Side-chain replacements in a minibinder against Spo0E

The target was the sporulation protein Spo0E from Paenibacillus.

Target sequence: MTILYEVSETESLSDEVIQDEMKTILRQMEEAIQQGKSLTCEHIVRLSQELDKYILIAQTRKMRCIS

Starting binder sequence: SSSEEEELNMIAVKKYLQQIKRMIFVLPLEDLEELGSLLFEIIINSIDSKQVDEVEEELEEIEEEVKEEEPEEEAEKKIKFIKELFKMLKKKKN

Every structure and outcome here was computed, so these are predictions of binding and not measurements.

Round 1 tried M23A in the binder's first helix, where methionine lay against target L51 and I55. This was predicted to destabilize the complex severely. Alanine kept no lasting contact with the target, probably because a methyl group cannot reach that hydrophobic patch. The starting design remained the incumbent.

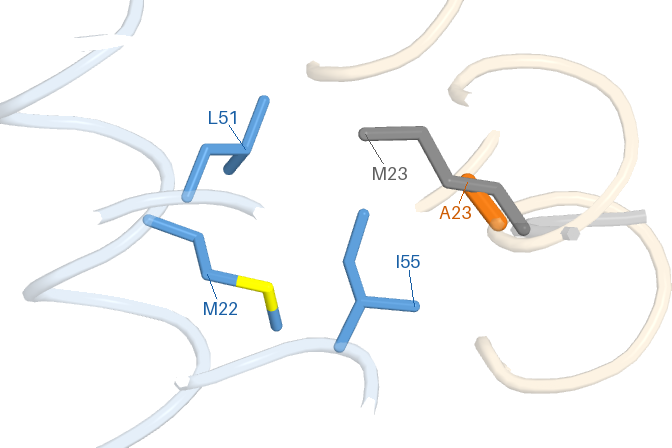
Binder M23A beside target M22, L51 and I55, with the old side chain gray, the new one orange and target residues blue. The close-ups each come from a single predicted structure, whose polar contacts are dashed; the text counts only contacts that most of the models share.

Round 2 tried Y16H in the same helix. The tyrosine touched target M29, L39 and S48 and hydrogen-bonded to the backbone of that L39. The replacement was predicted to be advantageous, and this design became the incumbent. Histidine gave up the wider reach to rest against target S48 and hydrogen-bond to it. A smaller, polar ring may simply fit better beside that serine.

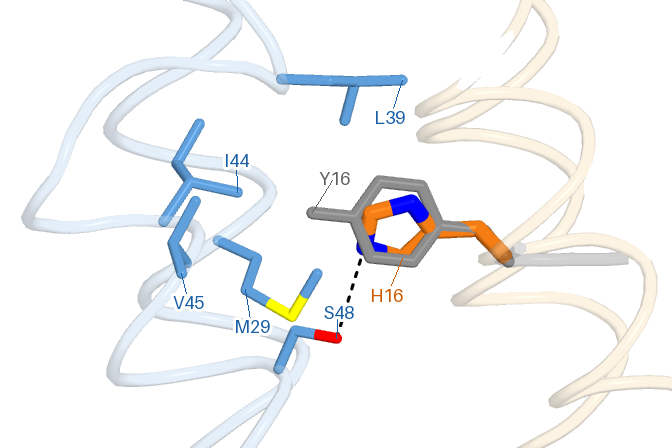
Binder Y16H with target M29, L39, I44, V45 and S48.

Round 3 made V26T at the end of the first helix, where valine met target A58 and Q59. It was predicted to be tolerated, with no real gain, and was not kept. Threonine has nearly the shape of valine and held the same contacts, which suggests that this spot can accept a hydroxyl.

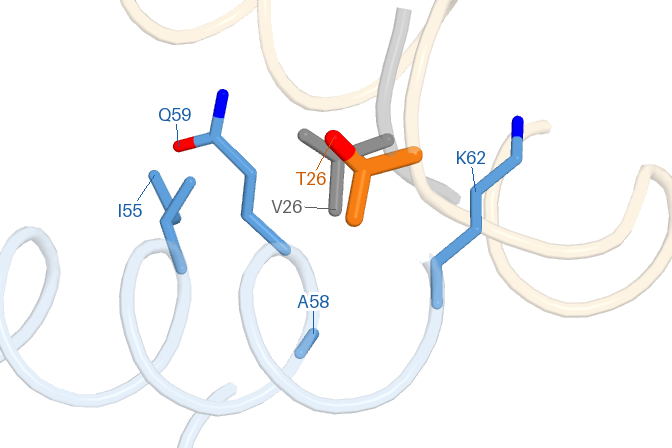
Binder V26T with target I55, A58, Q59 and K62.

Round 4 combined L8Q/F25L/N45G/S46D. Binder L8 and N45 only grazed target T40 and I33 respectively, F25 hydrogen-bonded through its backbone to target K62, and S46 touched target L39. The set was predicted to be damaging. The first three replacements left their contacts much as before, while D46 added target I33 and S38 and a hydrogen bond to the backbone of target L39. Elsewhere, binder R22 lost target I55 and binder M23 lost target L51. Those losses, or a glycine loosening the second helix, may have outweighed the gains.

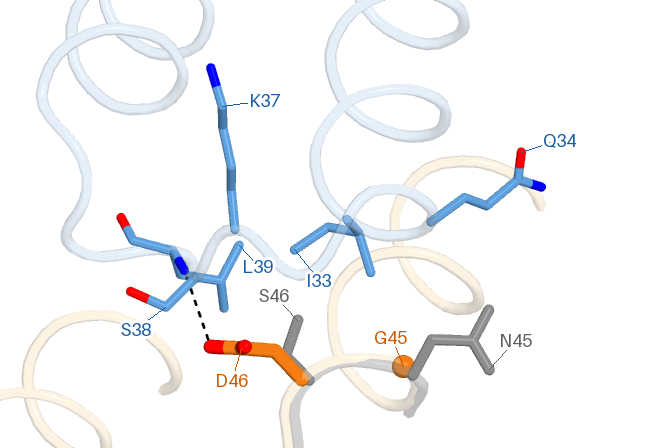
Binder S46D and N45G with target I33, Q34, K37, S38 and L39.

Round 5 tested A12F/L27M/I42E/N45M. Binder A12 touched target L39, and loop residue L27 brushed target M22 and A58. In the second helix, I42 sat against target L26, M29 and E30, and N45 skimmed target I33. The prediction was a strongly destabilized complex. F12 and both methionines gained contact, but E42 shifted from target L26 toward I33, and binder M23 again lost target L51. A carboxylate beside hydrophobic residues and the acidic target E30 is a plausible culprit, though it was not tested alone.

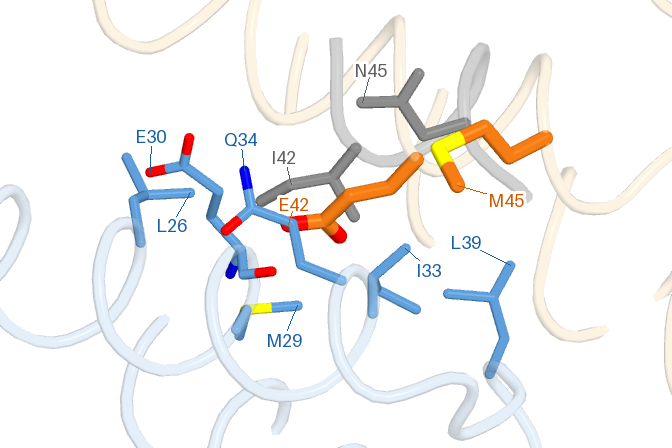
Binder I42E and N45M with target L26, M29, E30, I33, Q34 and L39.

Round 6 took A12Y by itself, replacing the alanine that touched target L39. It was predicted to be tolerated, and the incumbent stayed. Tyrosine extended to target T40 and V45, while binder H16 lost its hydrogen bond to target S48. There seems to be room for a ring here, but its gain may have been cancelled by that loss.

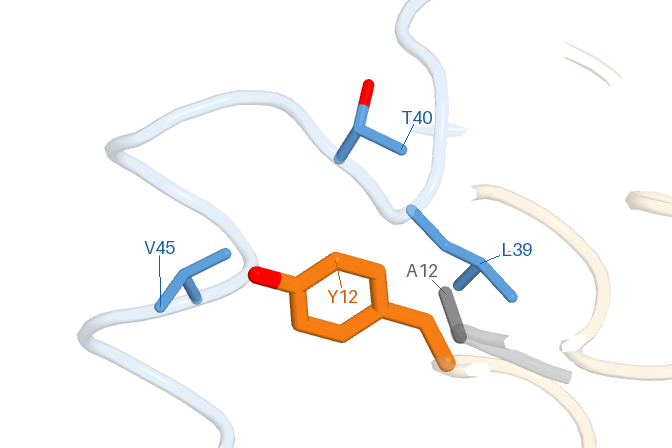
Binder A12Y with target L39, T40 and V45.

Round 7 brought V13E/R22I/L27F/L35Y. Binder V13 touched target L39, R22 formed a salt bridge with target D52 and leaned on I55, and L27 lightly met target M22 and A58. L35, in the second helix, nestled against target M22, K23 and L26. Together the replacements were predicted to be severely damaging. No reliable binding arrangement emerged, so there were no new contacts to read. Removing the salt bridge and enlarging the leucine at 35 could both have contributed.

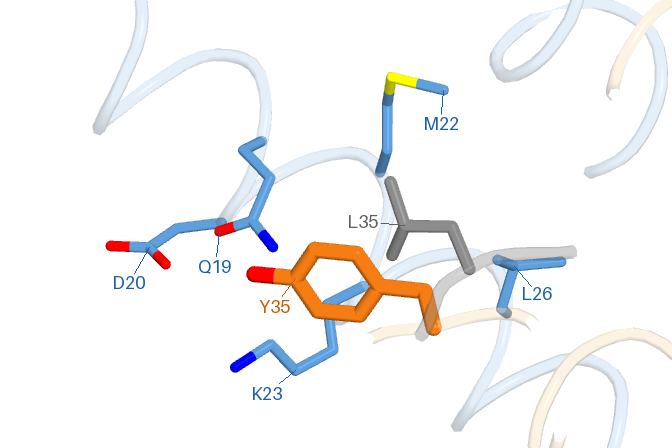
Binder L35Y, overlaid on the earlier design's pose, with target Q19, D20, M22, K23 and L26.

Round 8 tried H16F/R22H/E34Q/I42F. Binder H16 hydrogen-bonded to target S48, R22 paired with target D52, E34 bonded to target Q19 and paired with K23, and I42 covered target L26, M29 and E30. This combination was predicted to destabilize the complex. F16 regained target M29 and L39 but made no hydrogen bond, H22 only brushed target I55, and Q34 hydrogen-bonded to target Q19 and K23. F42 moved off target L26 toward I33 and L39. The cost may have come from losing the salt bridges, the serine bond or the fit at 42.

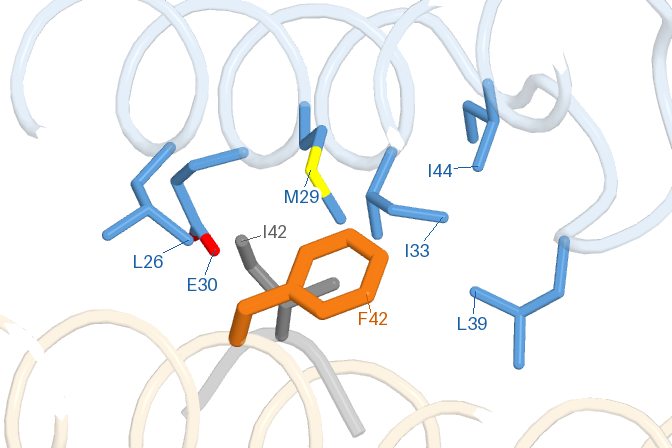
Binder I42F with target L26, M29, E30, I33, L39 and I44.

Round 9 isolated L35Y, at the leucine lying against target M22, K23 and L26. Even alone, it was predicted to be highly damaging. Tyrosine kept target K23 and L26 and hydrogen-bonded to the backbone of target Q19, but it lost M22. The ring was probably too bulky to settle where leucine had, and this could account for much of the result in round 7.

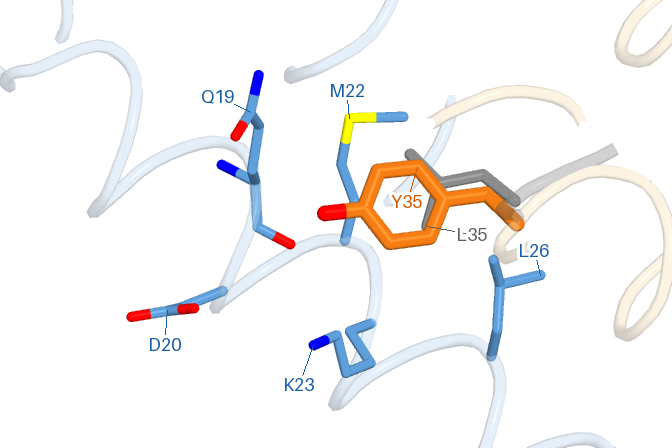
Binder L35Y with target Q19, D20, M22, K23 and L26.

Round 10 combined Q19Y/E34H/L35Q/L39Y. Binder Q19 hydrogen-bonded to target S48 and D52, E34 engaged target Q19 and K23, L35 met target M22, K23 and L26, and binder L39 touched target L26. A less stable complex was predicted. Y19 kept its neighbors without the hydrogen bonds, H34 fell out of contact, and Q35 exchanged target M22 and K23 for bonds to target Q19. Y39 reached target M29 and L51, while binder H16 and M23 lost target S48 and L51 respectively. The added bulk apparently did not repay the disrupted contacts.

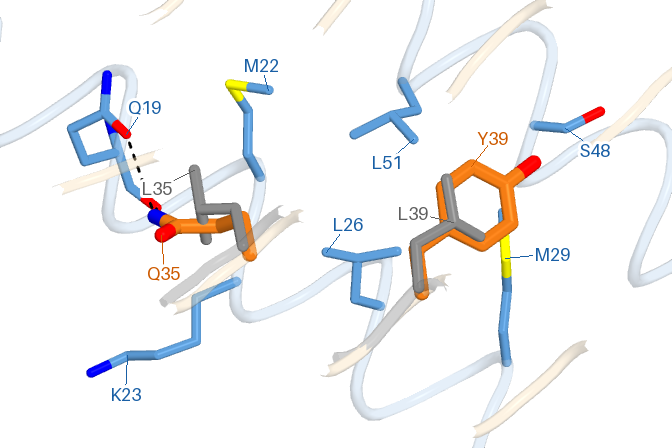
Binder L35Q and L39Y with target Q19, M22, K23, L26, M29, S48 and L51.

Round 11 made L38F in the second helix, where leucine touched target L26. The replacement was predicted to be tolerated but no better, and it was not carried forward. Phenylalanine held target L26 and spread onto R27 and E30. These charged, probably exposed neighbors may offer a ring space without much useful burial.

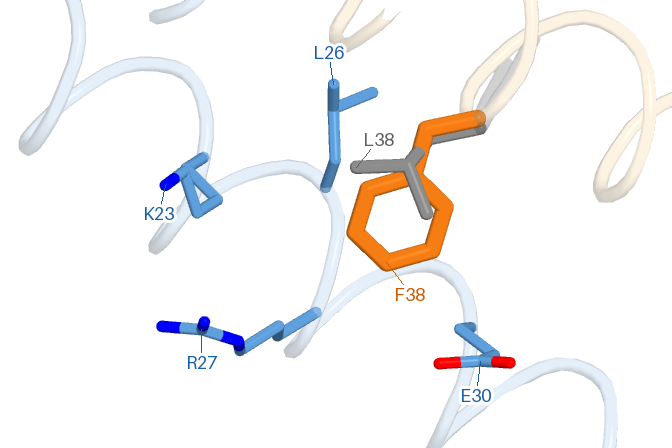
Binder L38F with target K23, L26, R27 and E30.

Round 12 tried L35N, again replacing the leucine against target M22, K23 and L26. This was predicted to destabilize the complex. Asparagine hydrogen-bonded to the side chain and backbone of target Q19 and retained K23 and L26, but M22 was lost, as it had been with tyrosine and glutamine. New hydrogen bonds seem a poor substitute for a well-fitted hydrophobic side chain here.

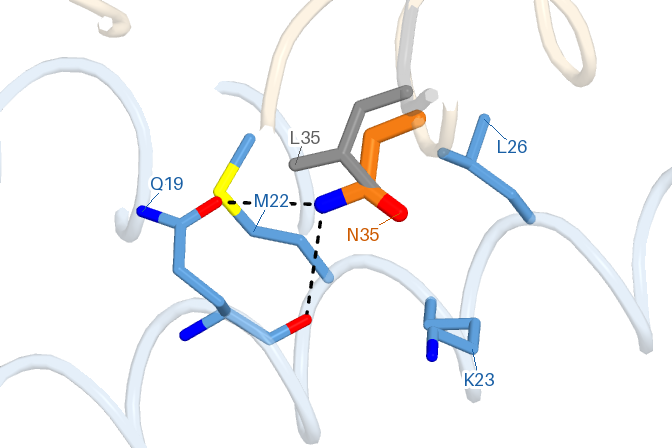
Binder L35N with target Q19, M22, K23 and L26.

Round 13 tested Q19N/R22N/M23Q/L35M. Binder Q19 and R22 supplied the polar links to target S48 and D52, M23 covered target L51 and I55, and L35 lay on target M22, K23 and L26. The set was predicted to be very damaging, and the binder's placement became too uncertain to interpret. Shortening the polar side chains while making position 23 polar probably removed much of the first helix's grip. Methionine at 35 could not be judged separately.

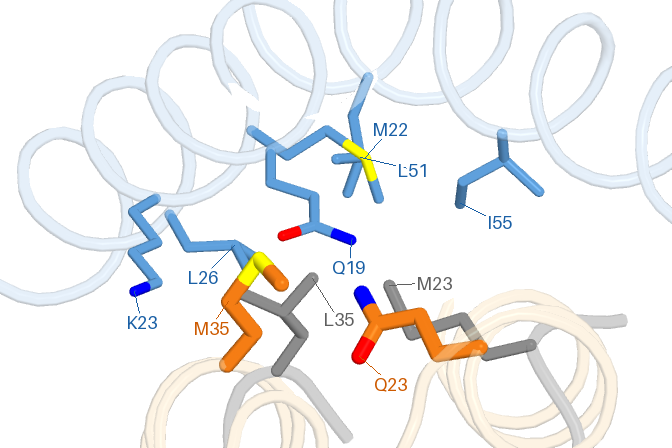
Binder L35M and M23Q with target Q19, M22, K23, L26, L51 and I55.

Round 14 introduced N9S/L38F/I42K/N45K. Binder N9 grazed target L39 and T40, L38 touched target L26, I42 met target L26, M29 and E30, and N45 brushed target I33. The complex was predicted to be greatly destabilized, with no dependable docked structure. Since L38F had been tolerated alone, suspicion fell on the others, especially a lysine facing largely hydrophobic surface at 42.

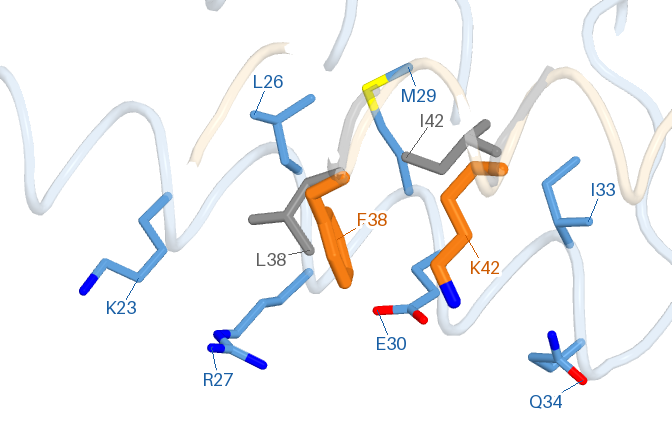
Binder I42K and L38F, overlaid on the earlier design's pose, with target K23, L26, R27, M29, E30, I33 and Q34.

Round 15 tried Q19A/R22K/L35F/I42M. Binder Q19 bonded to target S48 and D52, R22 paired with target D52, and L35 and I42 flanked target L26, touching target M22 and M29 respectively. These replacements were predicted to do heavy damage. A19 made no hydrogen bonds, and K22 touched target I55 without forming the salt bridge, despite its charge. F35 lost target M22, and M42 lost target L26. Even the conservative-looking changes failed to reproduce the old contacts, and the losses probably added up.

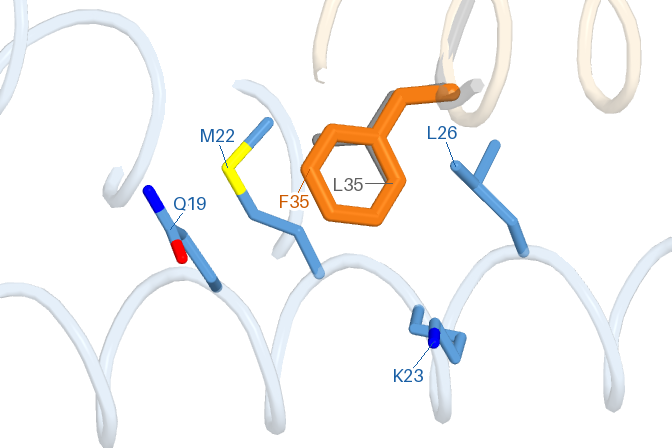
Binder L35F with target Q19, M22, K23 and L26.

Round 16 combined L8F/D31Y/L39I/I42A. Binder L8 skimmed target T40, D31 touched target Q19, and binder L39 and I42 both pressed against target L26. The variant was predicted to destabilize the complex sharply, and no trustworthy arrangement was found. Truncating 42 while changing the branching at 39 may have uncovered target L26, although either new ring could also have interfered.

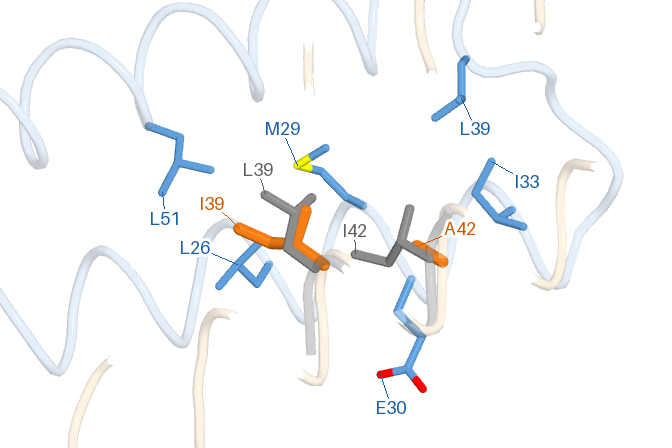
Binder I42A and L39I, overlaid on the earlier design's pose, with target L26, M29, E30, I33, L39 and L51.

Round 17 tested N9K/M23Y/L35Y/I42L. Binder N9 lay loosely by target L39 and T40, M23 met target L51 and I55, and L35 and I42 shared the stretch from target M22 to E30. Severe damage was predicted, again without a credible binding mode. L35Y had been enough for that much damage alone, so little could be learned about its companions.

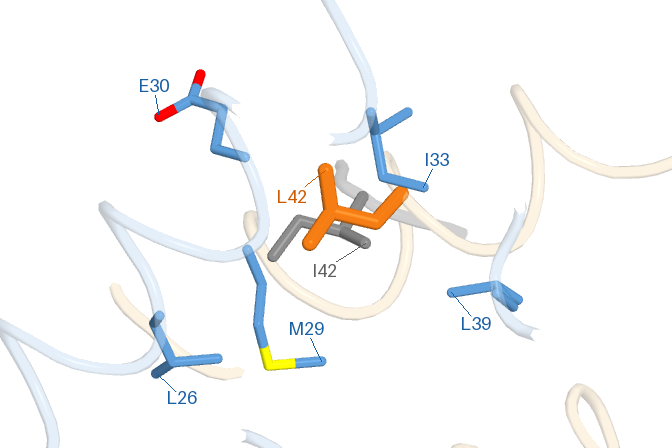
Binder I42L with target L26, M29, E30, I33 and L39.

Round 18 made N9D/V26F/D31A/L89V. Binder N9 grazed target L39 and T40, V26 touched target A58 and Q59, D31 touched target Q19, and L89, in the fourth helix, had no persistent target contact. The set was predicted to stabilize the complex and became the incumbent. F26 lay against target Q59 and K62, A31 still met target Q19, D9 only brushed target T40, and V89 stayed out of contact. Binder E34 lost its hydrogen bond to target Q19. A ring along the lysine's hydrocarbon chain is an appealing explanation, but no replacement was isolated, so none can take the credit.

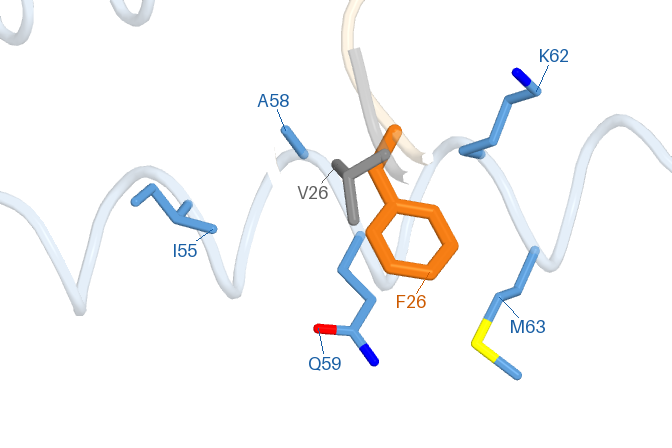
Binder V26F with target I55, A58, Q59, K62 and M63.

The best design overall carried N9D/Y16H/V26F/D31A/L89V and was predicted, with a confidently modelled interface, to form a much more stable complex than the starting binder.

Final binder sequence: SSSEEEELDMIAVKKHLQQIKRMIFFLPLEALEELGSLLFEIIINSIDSKQVDEVEEELEEIEEEVKEEEPEEEAEKKIKFIKELFKMVKKKKN

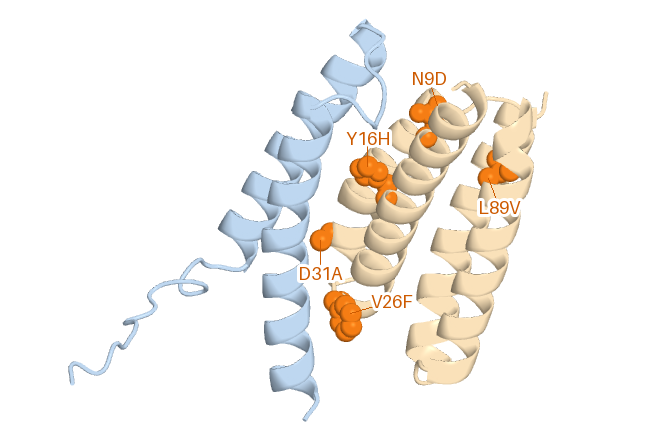
The whole final complex, with the target pale blue, the binder pale orange and side chains that differ from the start as orange spheres.

For this target, the predictions favor well-fitted hydrophobic side chains on the binder's first two helices. The clearest cases are methionine at 23 against target L51 and I55, and leucine at 35 against target M22, K23 and L26. Isoleucine at 42 and leucine at 39 also cover target L26 and look worth keeping, though they were only changed in combinations.

Among polar residues, the predictions favor histidine over tyrosine at binder 16, beside target S48. Less directly, they support binder Q19 bonding to target S48 and D52, R22 pairing with target D52, and E34 pairing with target K23. Rings were accommodated at binder 12 and 38 without benefit, and phenylalanine at 26 belonged to the best design. The changes to avoid are truncating 23, putting aromatic or polar residues at 35 and, more tentatively, placing a charge at 42. Extra contacts did not reliably help when they came at the expense of these positions.